The target is a cupin type-2 domain-containing protein.

Target sequence: MSKEINLQKWDKLNDGVLNDENMAKKLLLMGYHCTKYVFSPGTDFPDHTHNMSKMDAITSGKFLISMYGQQVIMEPGDIVEVPKNTVHNAHVVGSDNVTLFDSYQ

Starting nanobody, numbered sequentially rather than by an antibody scheme: EVQLLESGGGEVQPGGSLRLSCAASGFTFSSYVMSWYRQAPGKQREWVSTIDRGGSTYYAESVKGRFTISRDNAKNTLYLQMSSLRAEDTAVYYCARGGSIYSPEPVWGQGTLVTVKP

A model of the two together, with the target as the first chain:
């Protein structure tokens, strides 16, 4: 197994209360500039790549991400690294909207 | 035109079983994530289960172990096998096709009613 999905969990002690403001602050401290999106249940992003590495982070909902032949369901507070030129797909599962921070360096 | 046609709903006793089907047309079925949702009277639409393009399955906690989602890509059909049915499973069940890059919002079927008699 050459690569695995890099999933970070929210650490309330170091990151504070989980909300949109603190997520954006954490991403900025990591060197990432983010754009916030809200996606409804059933929204789907088929296989694609980006020419820059990014961090996907959510503060609400459940976001299924697939990459490296692996899958994770992101929960609020989760951050996943998507390296440049890496094929991935995503889908909103669950009953709540996903609030996604789409971030680049 | 994309169409999703659910069937298999009906009345059932607690502890009983039903199999729902969703006949799909107007798109390349195998290319889409497919889901079941349900809506009980007076409640918001609730996610039940999802099957991805590769056949991996995901379930809401309330139905895990009792419901099984499956797909037959050769027949363009999505299924939901429901067992150990309870009164709280009473709802209209909707087939949903996941969105695409050209239309990110899902497409919904008309629904099929499942009633679990007390």
């Amino acid at each position: 197994m050459s690569k695995e999905i890099n999933l970070q969990k929210w650490d309330k002690l170091n990151d504070g209360v989980l909300n949109d403001e603190n997520m954006a602050k954490k991403l900025l401290l990591m060197g990432y500039h983010c754009t916030k999106y809200v996606f409804s249940p059933g929204t789907d992003f088929p296989d694609h790549t980006h020419n820059m590495s990014k961090m996907d982070a959510i503060t609400s909902g459940k976001f299924l991400i697939s990459m490296y032949g692996q899958q994770v369901i992101m929960e609020p507070g989760d951050i996943v690294e998507v390296p440049k030129n890496t094929v991935h797909n995503a889908h909103v599962v669950g009953s709540d909207n996903v609030t996604l921070f789409d971030s680049y360096q | 035109e994309v169409q999703l046609l659910e069937s298999g709903g009906g009345e059932v006793q607690p502890g009983g079983s039903l199999r729902l089907s969703c006949a799909a047309s107007g798109f390349t079925f195998s290319s889409y994530v497919m889901s079941w949702y349900r809506q009980a009277p007076g409640k918001q639409r609730e996610w039940v289960s999802t099957i991805d393009r590769g056949g991996s399955t995901y379930y809401a906690e309330s139905v895990k172990g009792r419901f099984t989602i499956s797909r037959d890509n050769a027949k363009n059909t999505l299924y939901l096998q429901m067992s150990s049915l309870r009164a709280e499973d009473t709802a209209v069940y909707y087939c949903a096709r996941g969105g695409s890059i050209y239309s990110p919002e899902p497409v919904w079927g008309q629904g099929t009613l499942v009633t679990v008699k007390p």

All structures and binding effects here are model predictions, and experiments might show something different.

## Round 1: D52I

Against the starting design, the D52I variant wins on predicted affinity. The aspartate in CDR2 only grazes Q71, on a target strand, whereas isoleucine settles against it. The gain probably comes from covering that surface with a side chain that sheds water more readily than a carboxylate. This variant becomes the incumbent.

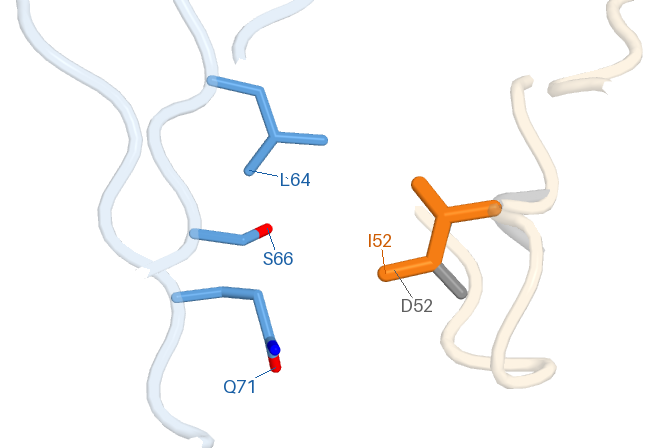
D52I beside target L64, S66 and Q71, with the old side chain in gray, the new one in orange and target residues in blue. Dashes in these pictures mark polar contacts in a single prediction; the discussion ignores those that don't recur across predictions.

## Round 2: G98L

With G98L, the binder appears in the model to hold the target far less tightly. This CDR3 glycine lies just within reach of target G42, D44 and H91, and with leucine the complex cannot be placed reliably. Light contact around a glycine need not mean there is room for a side chain, and G98 stays.

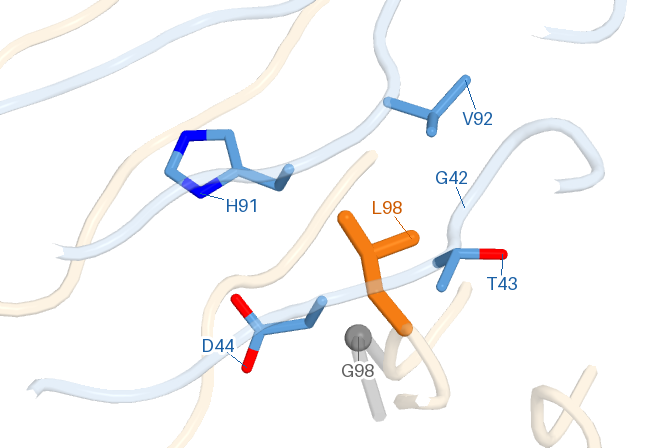
G98L with target G42, D44 and H91.

## Round 3: P106A

P106A is likely an improvement in binding, by the model's estimate. Proline and alanine both rest against target G42, so the contacts do not explain the gain. Perhaps removing the ring lets CDR3 relax while a methyl group preserves the contact. The incumbent now carries D52I and P106A.

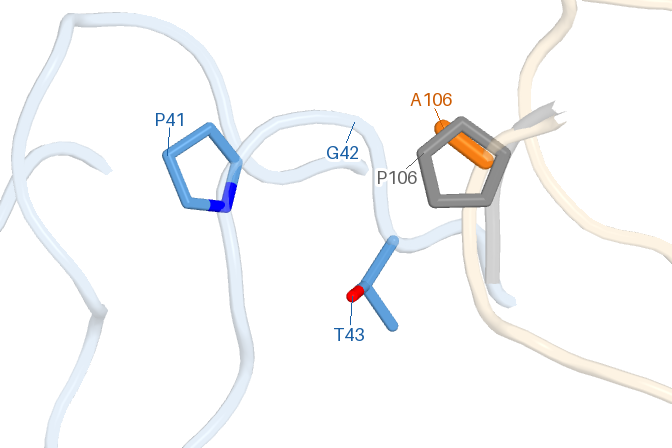
P106A beside target P41, G42 and T43.

## Round 4: A106L

With A106L, the binder is expected to bind much less tightly. Alanine lies against target G42, but the leucine variant has no dependable docking. Touching a glycine means approaching the target's main chain, which may leave space for a methyl but not for a longer, branched group. A106 is kept.

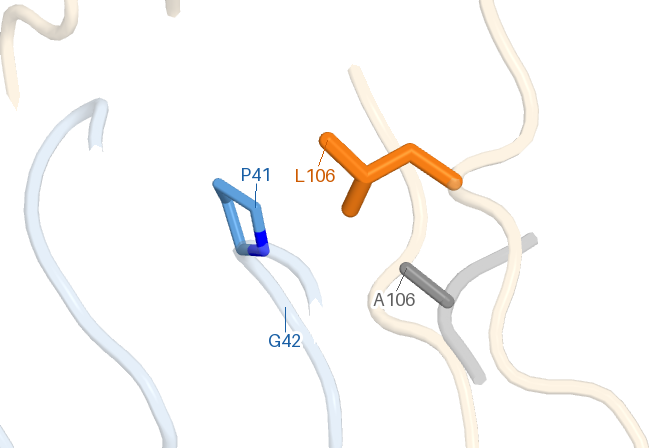
A106L beside target P41 and G42.

## Round 5: R53K

Think of R53K as a large downgrade to predicted binding. The CDR2 arginine forms a salt bridge with D44 on a target strand, and with lysine the binding mode becomes uncertain. Since the charge is conserved, I suspect the site needs arginine's reach or its flat guanidinium, which can engage both oxygens of a carboxylate. R53 remains.

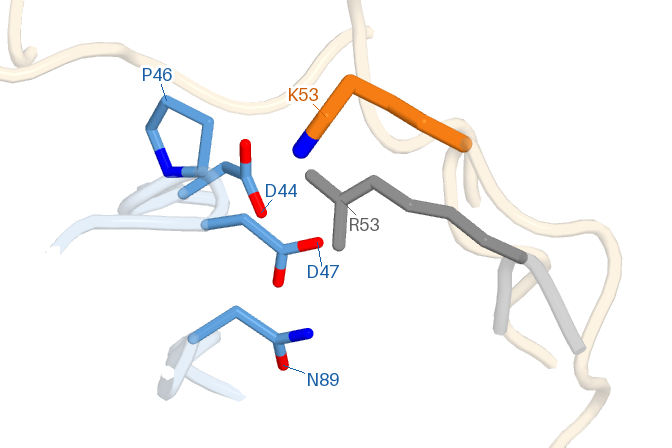
R53K with target D44, P46, D47 and N89.

## Round 6: S100D

Put S100D on the binder, and computed affinity rises relative to the incumbent. Serine and aspartate at this CDR3 position both just brush target D44 and P46, so the contacts offer no explanation. An acid near target D44 is hardly an obvious help, though it might favor a useful loop conformation. S100D joins D52I and P106A in the incumbent.

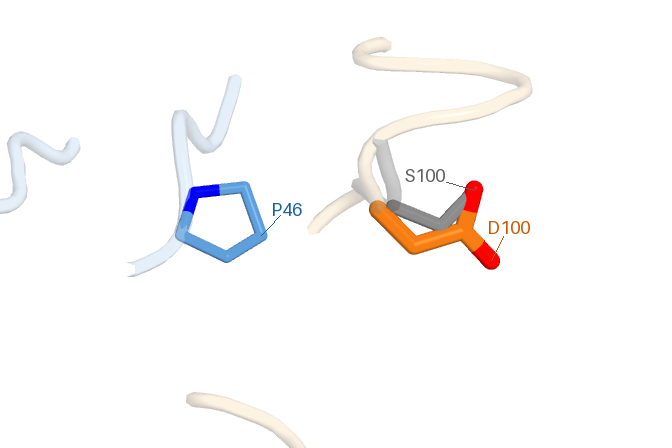
S100D beside target P46.

## Round 7: G98P

Against the incumbent, the G98P variant loses heavily on predicted affinity. Glycine's glancing contacts with target G42, D44 and H91 give way to a poorly defined complex. Proline adds bulk, restricts the backbone and removes an amide hydrogen, any of which could upset CDR3. The mutation is dropped.

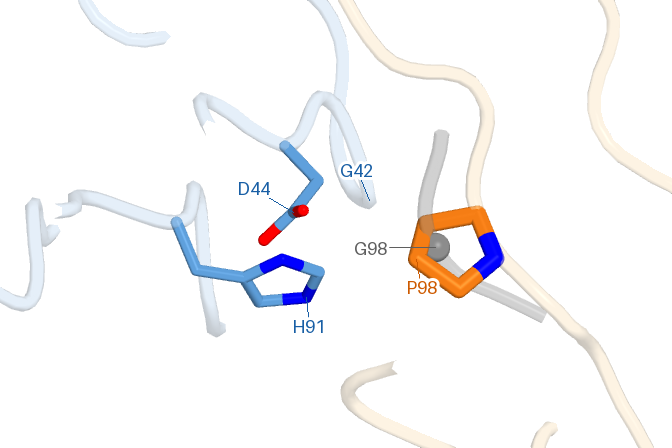
G98P with target G42, D44 and H91.

## Round 8: R53Q

With R53Q, the modelled binder appears to grip the target much more weakly. The salt bridge to target D44 disappears, and glutamine finds no lasting contact in its place. Its amide can form hydrogen bonds, but a shorter, neutral side chain seems a poor partner for this carboxylate. The incumbent keeps arginine.

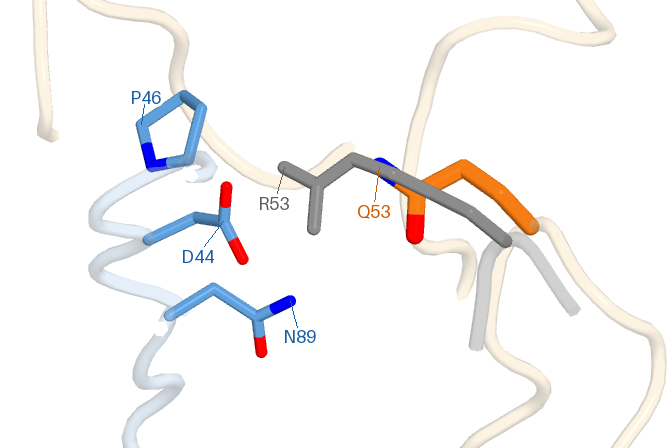
R53Q with target D44, P46 and N89.

## Round 9: T50N

T50N is likely a major setback, going by the prediction. The CDR2 threonine leans on V93 in a target loop, while the asparagine variant cannot be docked with confidence. Threonine offers a methyl group suited to valine, and a polar amide plausibly spoils that small hydrophobic contact. T50 stays.

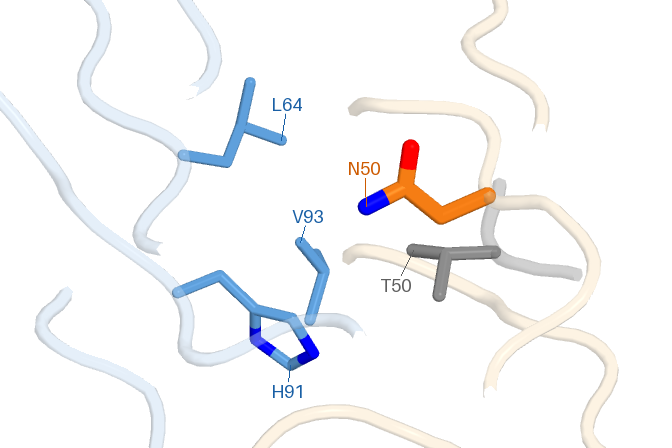
T50N with target L64, H91 and V93.

## Round 10: V33I

With V33I, the binder is expected to bind far less tightly. Both residues at this CDR1 position sit against H91 on a target strand, so no lost contact accounts for the drop. Isoleucine is only one carbon larger, which suggests that the fit is already snug. Valine is retained.

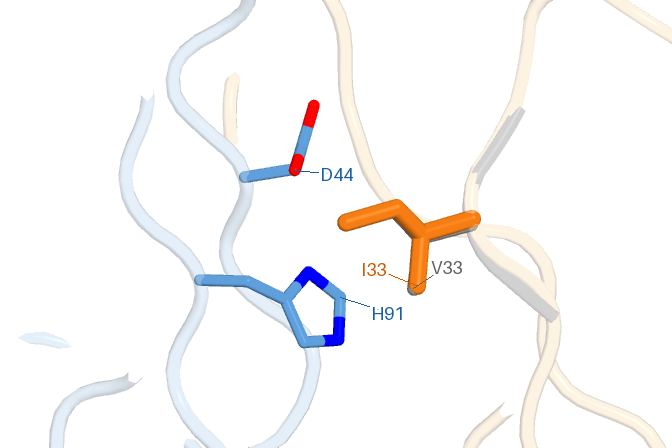
V33I beside target D44 and H91.

## Round 11: V33L

V33L amounts to a steep downgrade in modelled binding. Where valine meets the ring of target H91, leucine leaves the whole arrangement in doubt. Leucine and isoleucine branch differently but add the same volume, so size looks like the shared problem. The incumbent is unchanged.

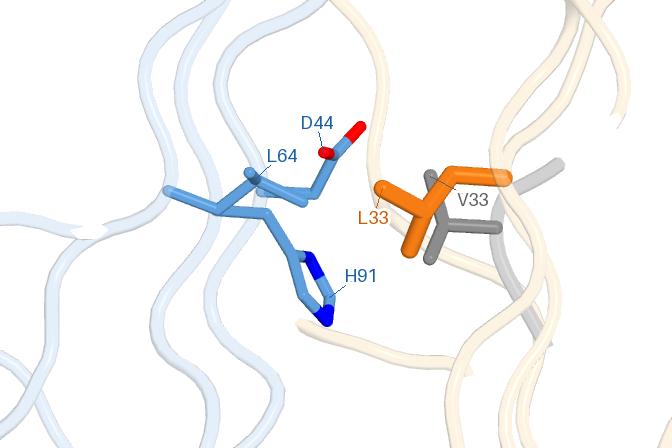
V33L with target D44, L64 and H91.

## Round 12: G98N

Introduce G98N, and predicted affinity falls far below the incumbent's. Glycine skims target G42, D44 and H91, but asparagine yields no trustworthy complex. A modest polar side chain might seem suited to those neighbors, so the loss points to space or backbone geometry more than polarity. G98 is kept.

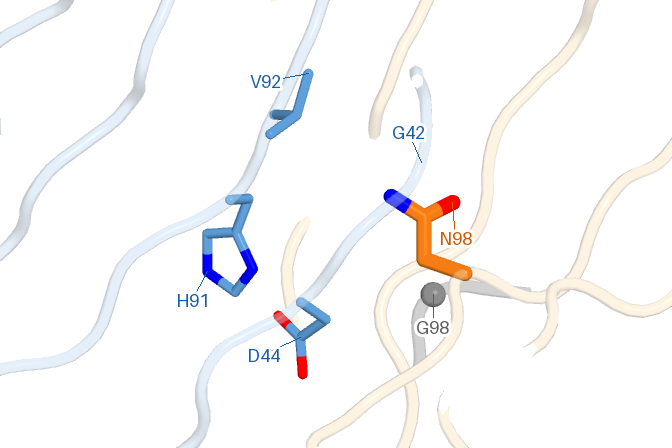
G98N with target G42, D44, H91 and V92.

## Round 13: Y58R

Against the incumbent, the Y58R variant loses by a wide margin on computed affinity. The CDR2 tyrosine covers target L64 and I73, a hydrophobic patch on the strands, whereas arginine keeps only the I73 contact. A flexible, charged chain is probably a poor substitute for a broad aromatic face here. Y58 stays.

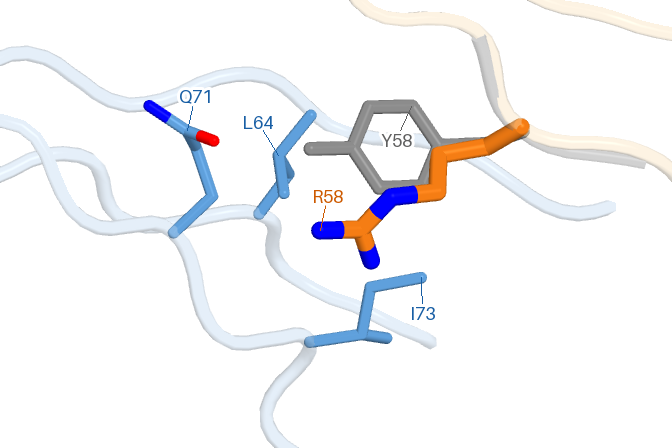
Y58R with target L64, Q71 and I73.

## Round 14: G99N

With G99N, the binder appears far weaker in the prediction. G99 in CDR3 makes a main-chain hydrogen bond with the backbone of target G42, and the asparagine variant has no convincing placement. Asparagine has the same backbone groups, so its side chain presumably hinders the close approach or shifts the loop. Glycine remains.

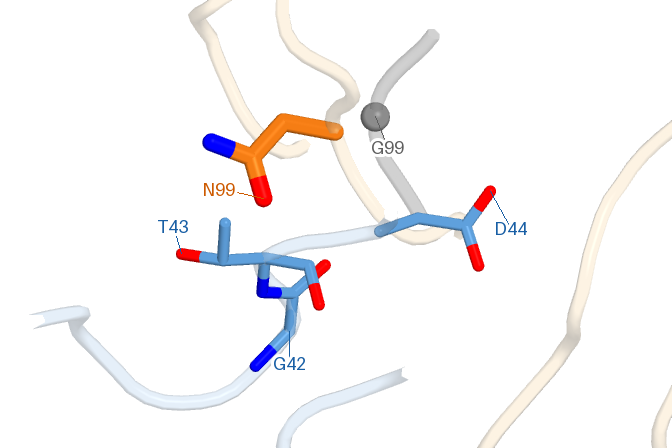
G99N beside target G42, T43 and D44.

## Round 15: G99H

G99H is likely a severe setback for computed binding. The incumbent's backbone meets that of target G42 here, but with histidine the model cannot settle how the partners fit. Whatever hydrogen bonds an imidazole could offer, there may be no space for it where two main chains run so close. The mutation is discarded.

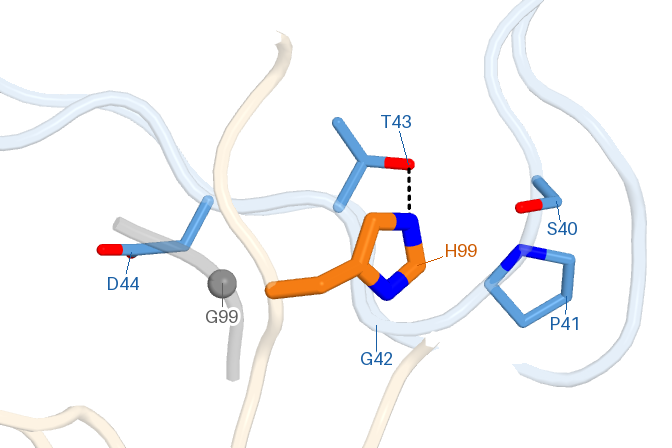
G99H with target S40 through D44.

## Round 16: R53T

With R53T, binding is expected to be much looser. Arginine's ion pair with target D44 is no longer possible, and the binder's position becomes unclear. Threonine is short and uncharged, and its hydroxyl probably cannot span the distance that arginine does. The incumbent stands.

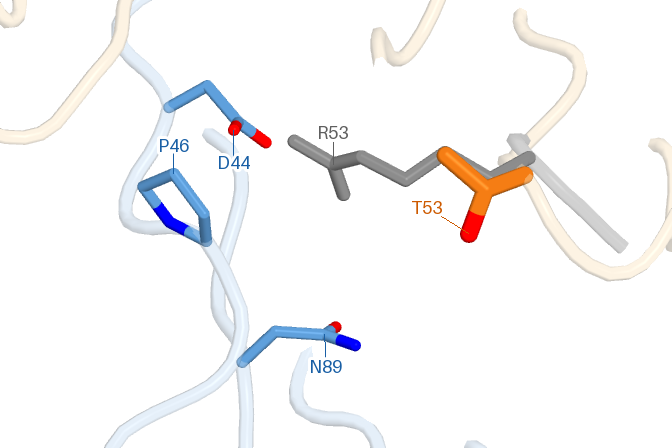
R53T with target D44, P46 and N89.

## Round 17: G99Y

Think of G99Y as a sharp downgrade to predicted binding. With tyrosine there is no reliable complex in which to look for the backbone bond to target G42. An amide, an imidazole and a phenol all fare badly here, consistent with a need for glycine's small size or conformational freedom. G99 is retained.

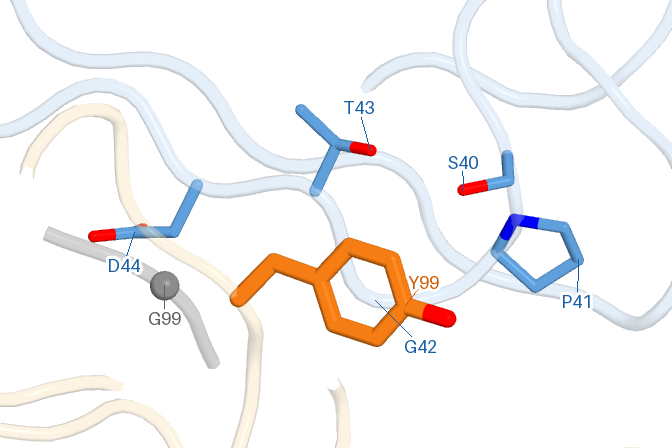
G99Y with target S40 through D44.

## Round 18: R53L

Place R53L on the binder, and modelled affinity drops far below the incumbent's. Leucine cannot pair with target D44, and no clear binding mode emerges. It mimics only the aliphatic stem of arginine, so together with lysine, glutamine and threonine it suggests that the long-reaching guanidinium is what counts. R53 stays.

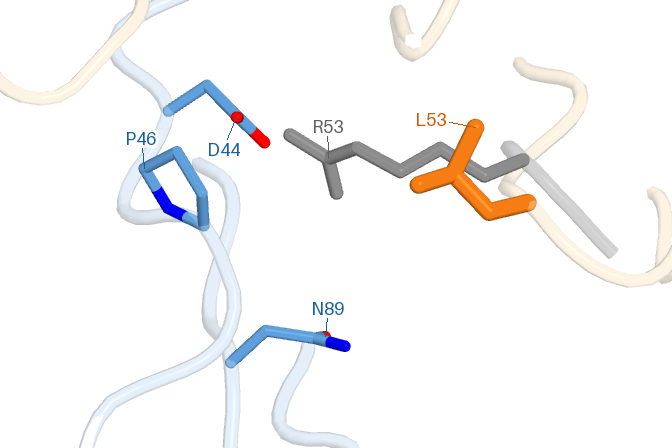
R53L with target D44, P46 and N89.

## Round 19: G98H

Against the incumbent, the G98H variant loses badly on predicted affinity. Glycine's faint contacts with target G42, D44 and H91 again give way to uncertain docking. Leucine, proline, asparagine and histidine have little chemistry in common, so the likeliest cause is the loss of glycine's compactness or flexibility. The incumbent holds.

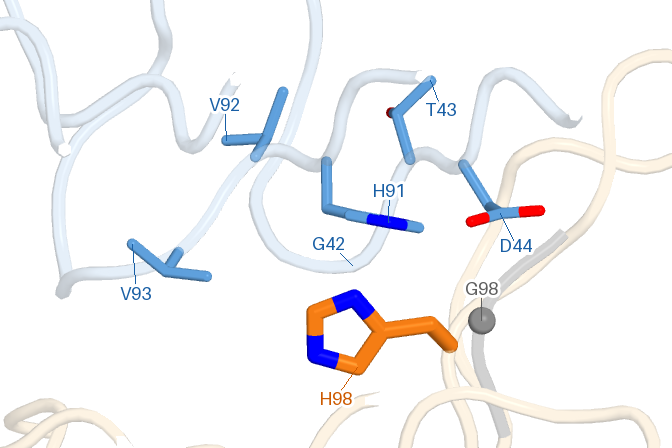
G98H with target G42, D44, H91 and V93.

## The resulting design

The best design carries D52I, S100D and P106A, and is predicted to bind far better than the start.

Final sequence: EVQLLESGGGEVQPGGSLRLSCAASGFTFSSYVMSWYRQAPGKQREWVSTIIRGGSTYYAESVKGRFTISRDNAKNTLYLQMSSLRAEDTAVYYCARGGDIYSPEAVWGQGTLVTVKP

Its interface is modelled with confidence and keeps most of the starting contacts. Besides the contact of binder I52 with target Q71, it gains a hydrogen bond from binder Y37 to the backbone of target G94, and a main-chain bond between binder P104 and target D44. The bond from binder E105 to target S40 is no longer seen. These hydrogen-bond changes cannot be assigned to any single mutation.

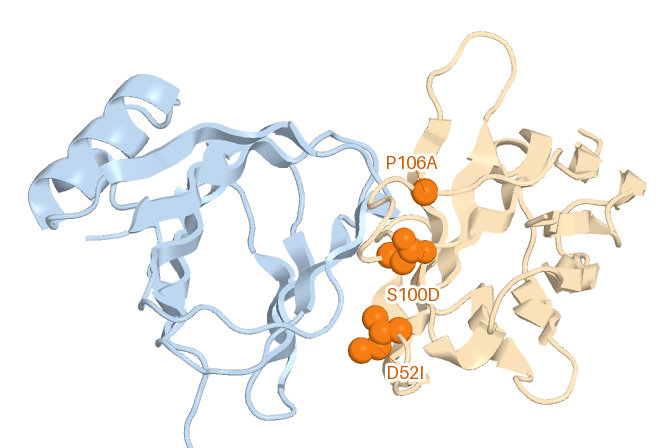
The final complex, with the target in pale blue, the binder in pale orange and the side chains changed by D52I, S100D and P106A as orange spheres.

## What this target wants

Along the target strand from G42 to D44, the predictions favor a close approach by the CDR3 backbone. That means glycine at binder positions 98 and 99, and alanine rather than proline or leucine at 106. Aspartate is preferred to serine at binder position 100, for reasons the contacts leave open. Target D44 is best served by arginine at binder position 53, where even lysine is no substitute.

Elsewhere the predictions favor closely sized, largely nonpolar contacts: binder V33 on target H91, binder T50 on target V93, binder I52 on target Q71, and the aromatic binder Y58 across target L64 and I73. The framework contributes too, with Y37 against target P41 and W47 along the target's V93 to S95 loop, although neither is varied here.

The changes to avoid, on these predictions, are side chains at the two CDR3 glycines, extra bulk at binder positions 33 and 106, more polar replacements at 50 and 58, and loss of the arginine at 53.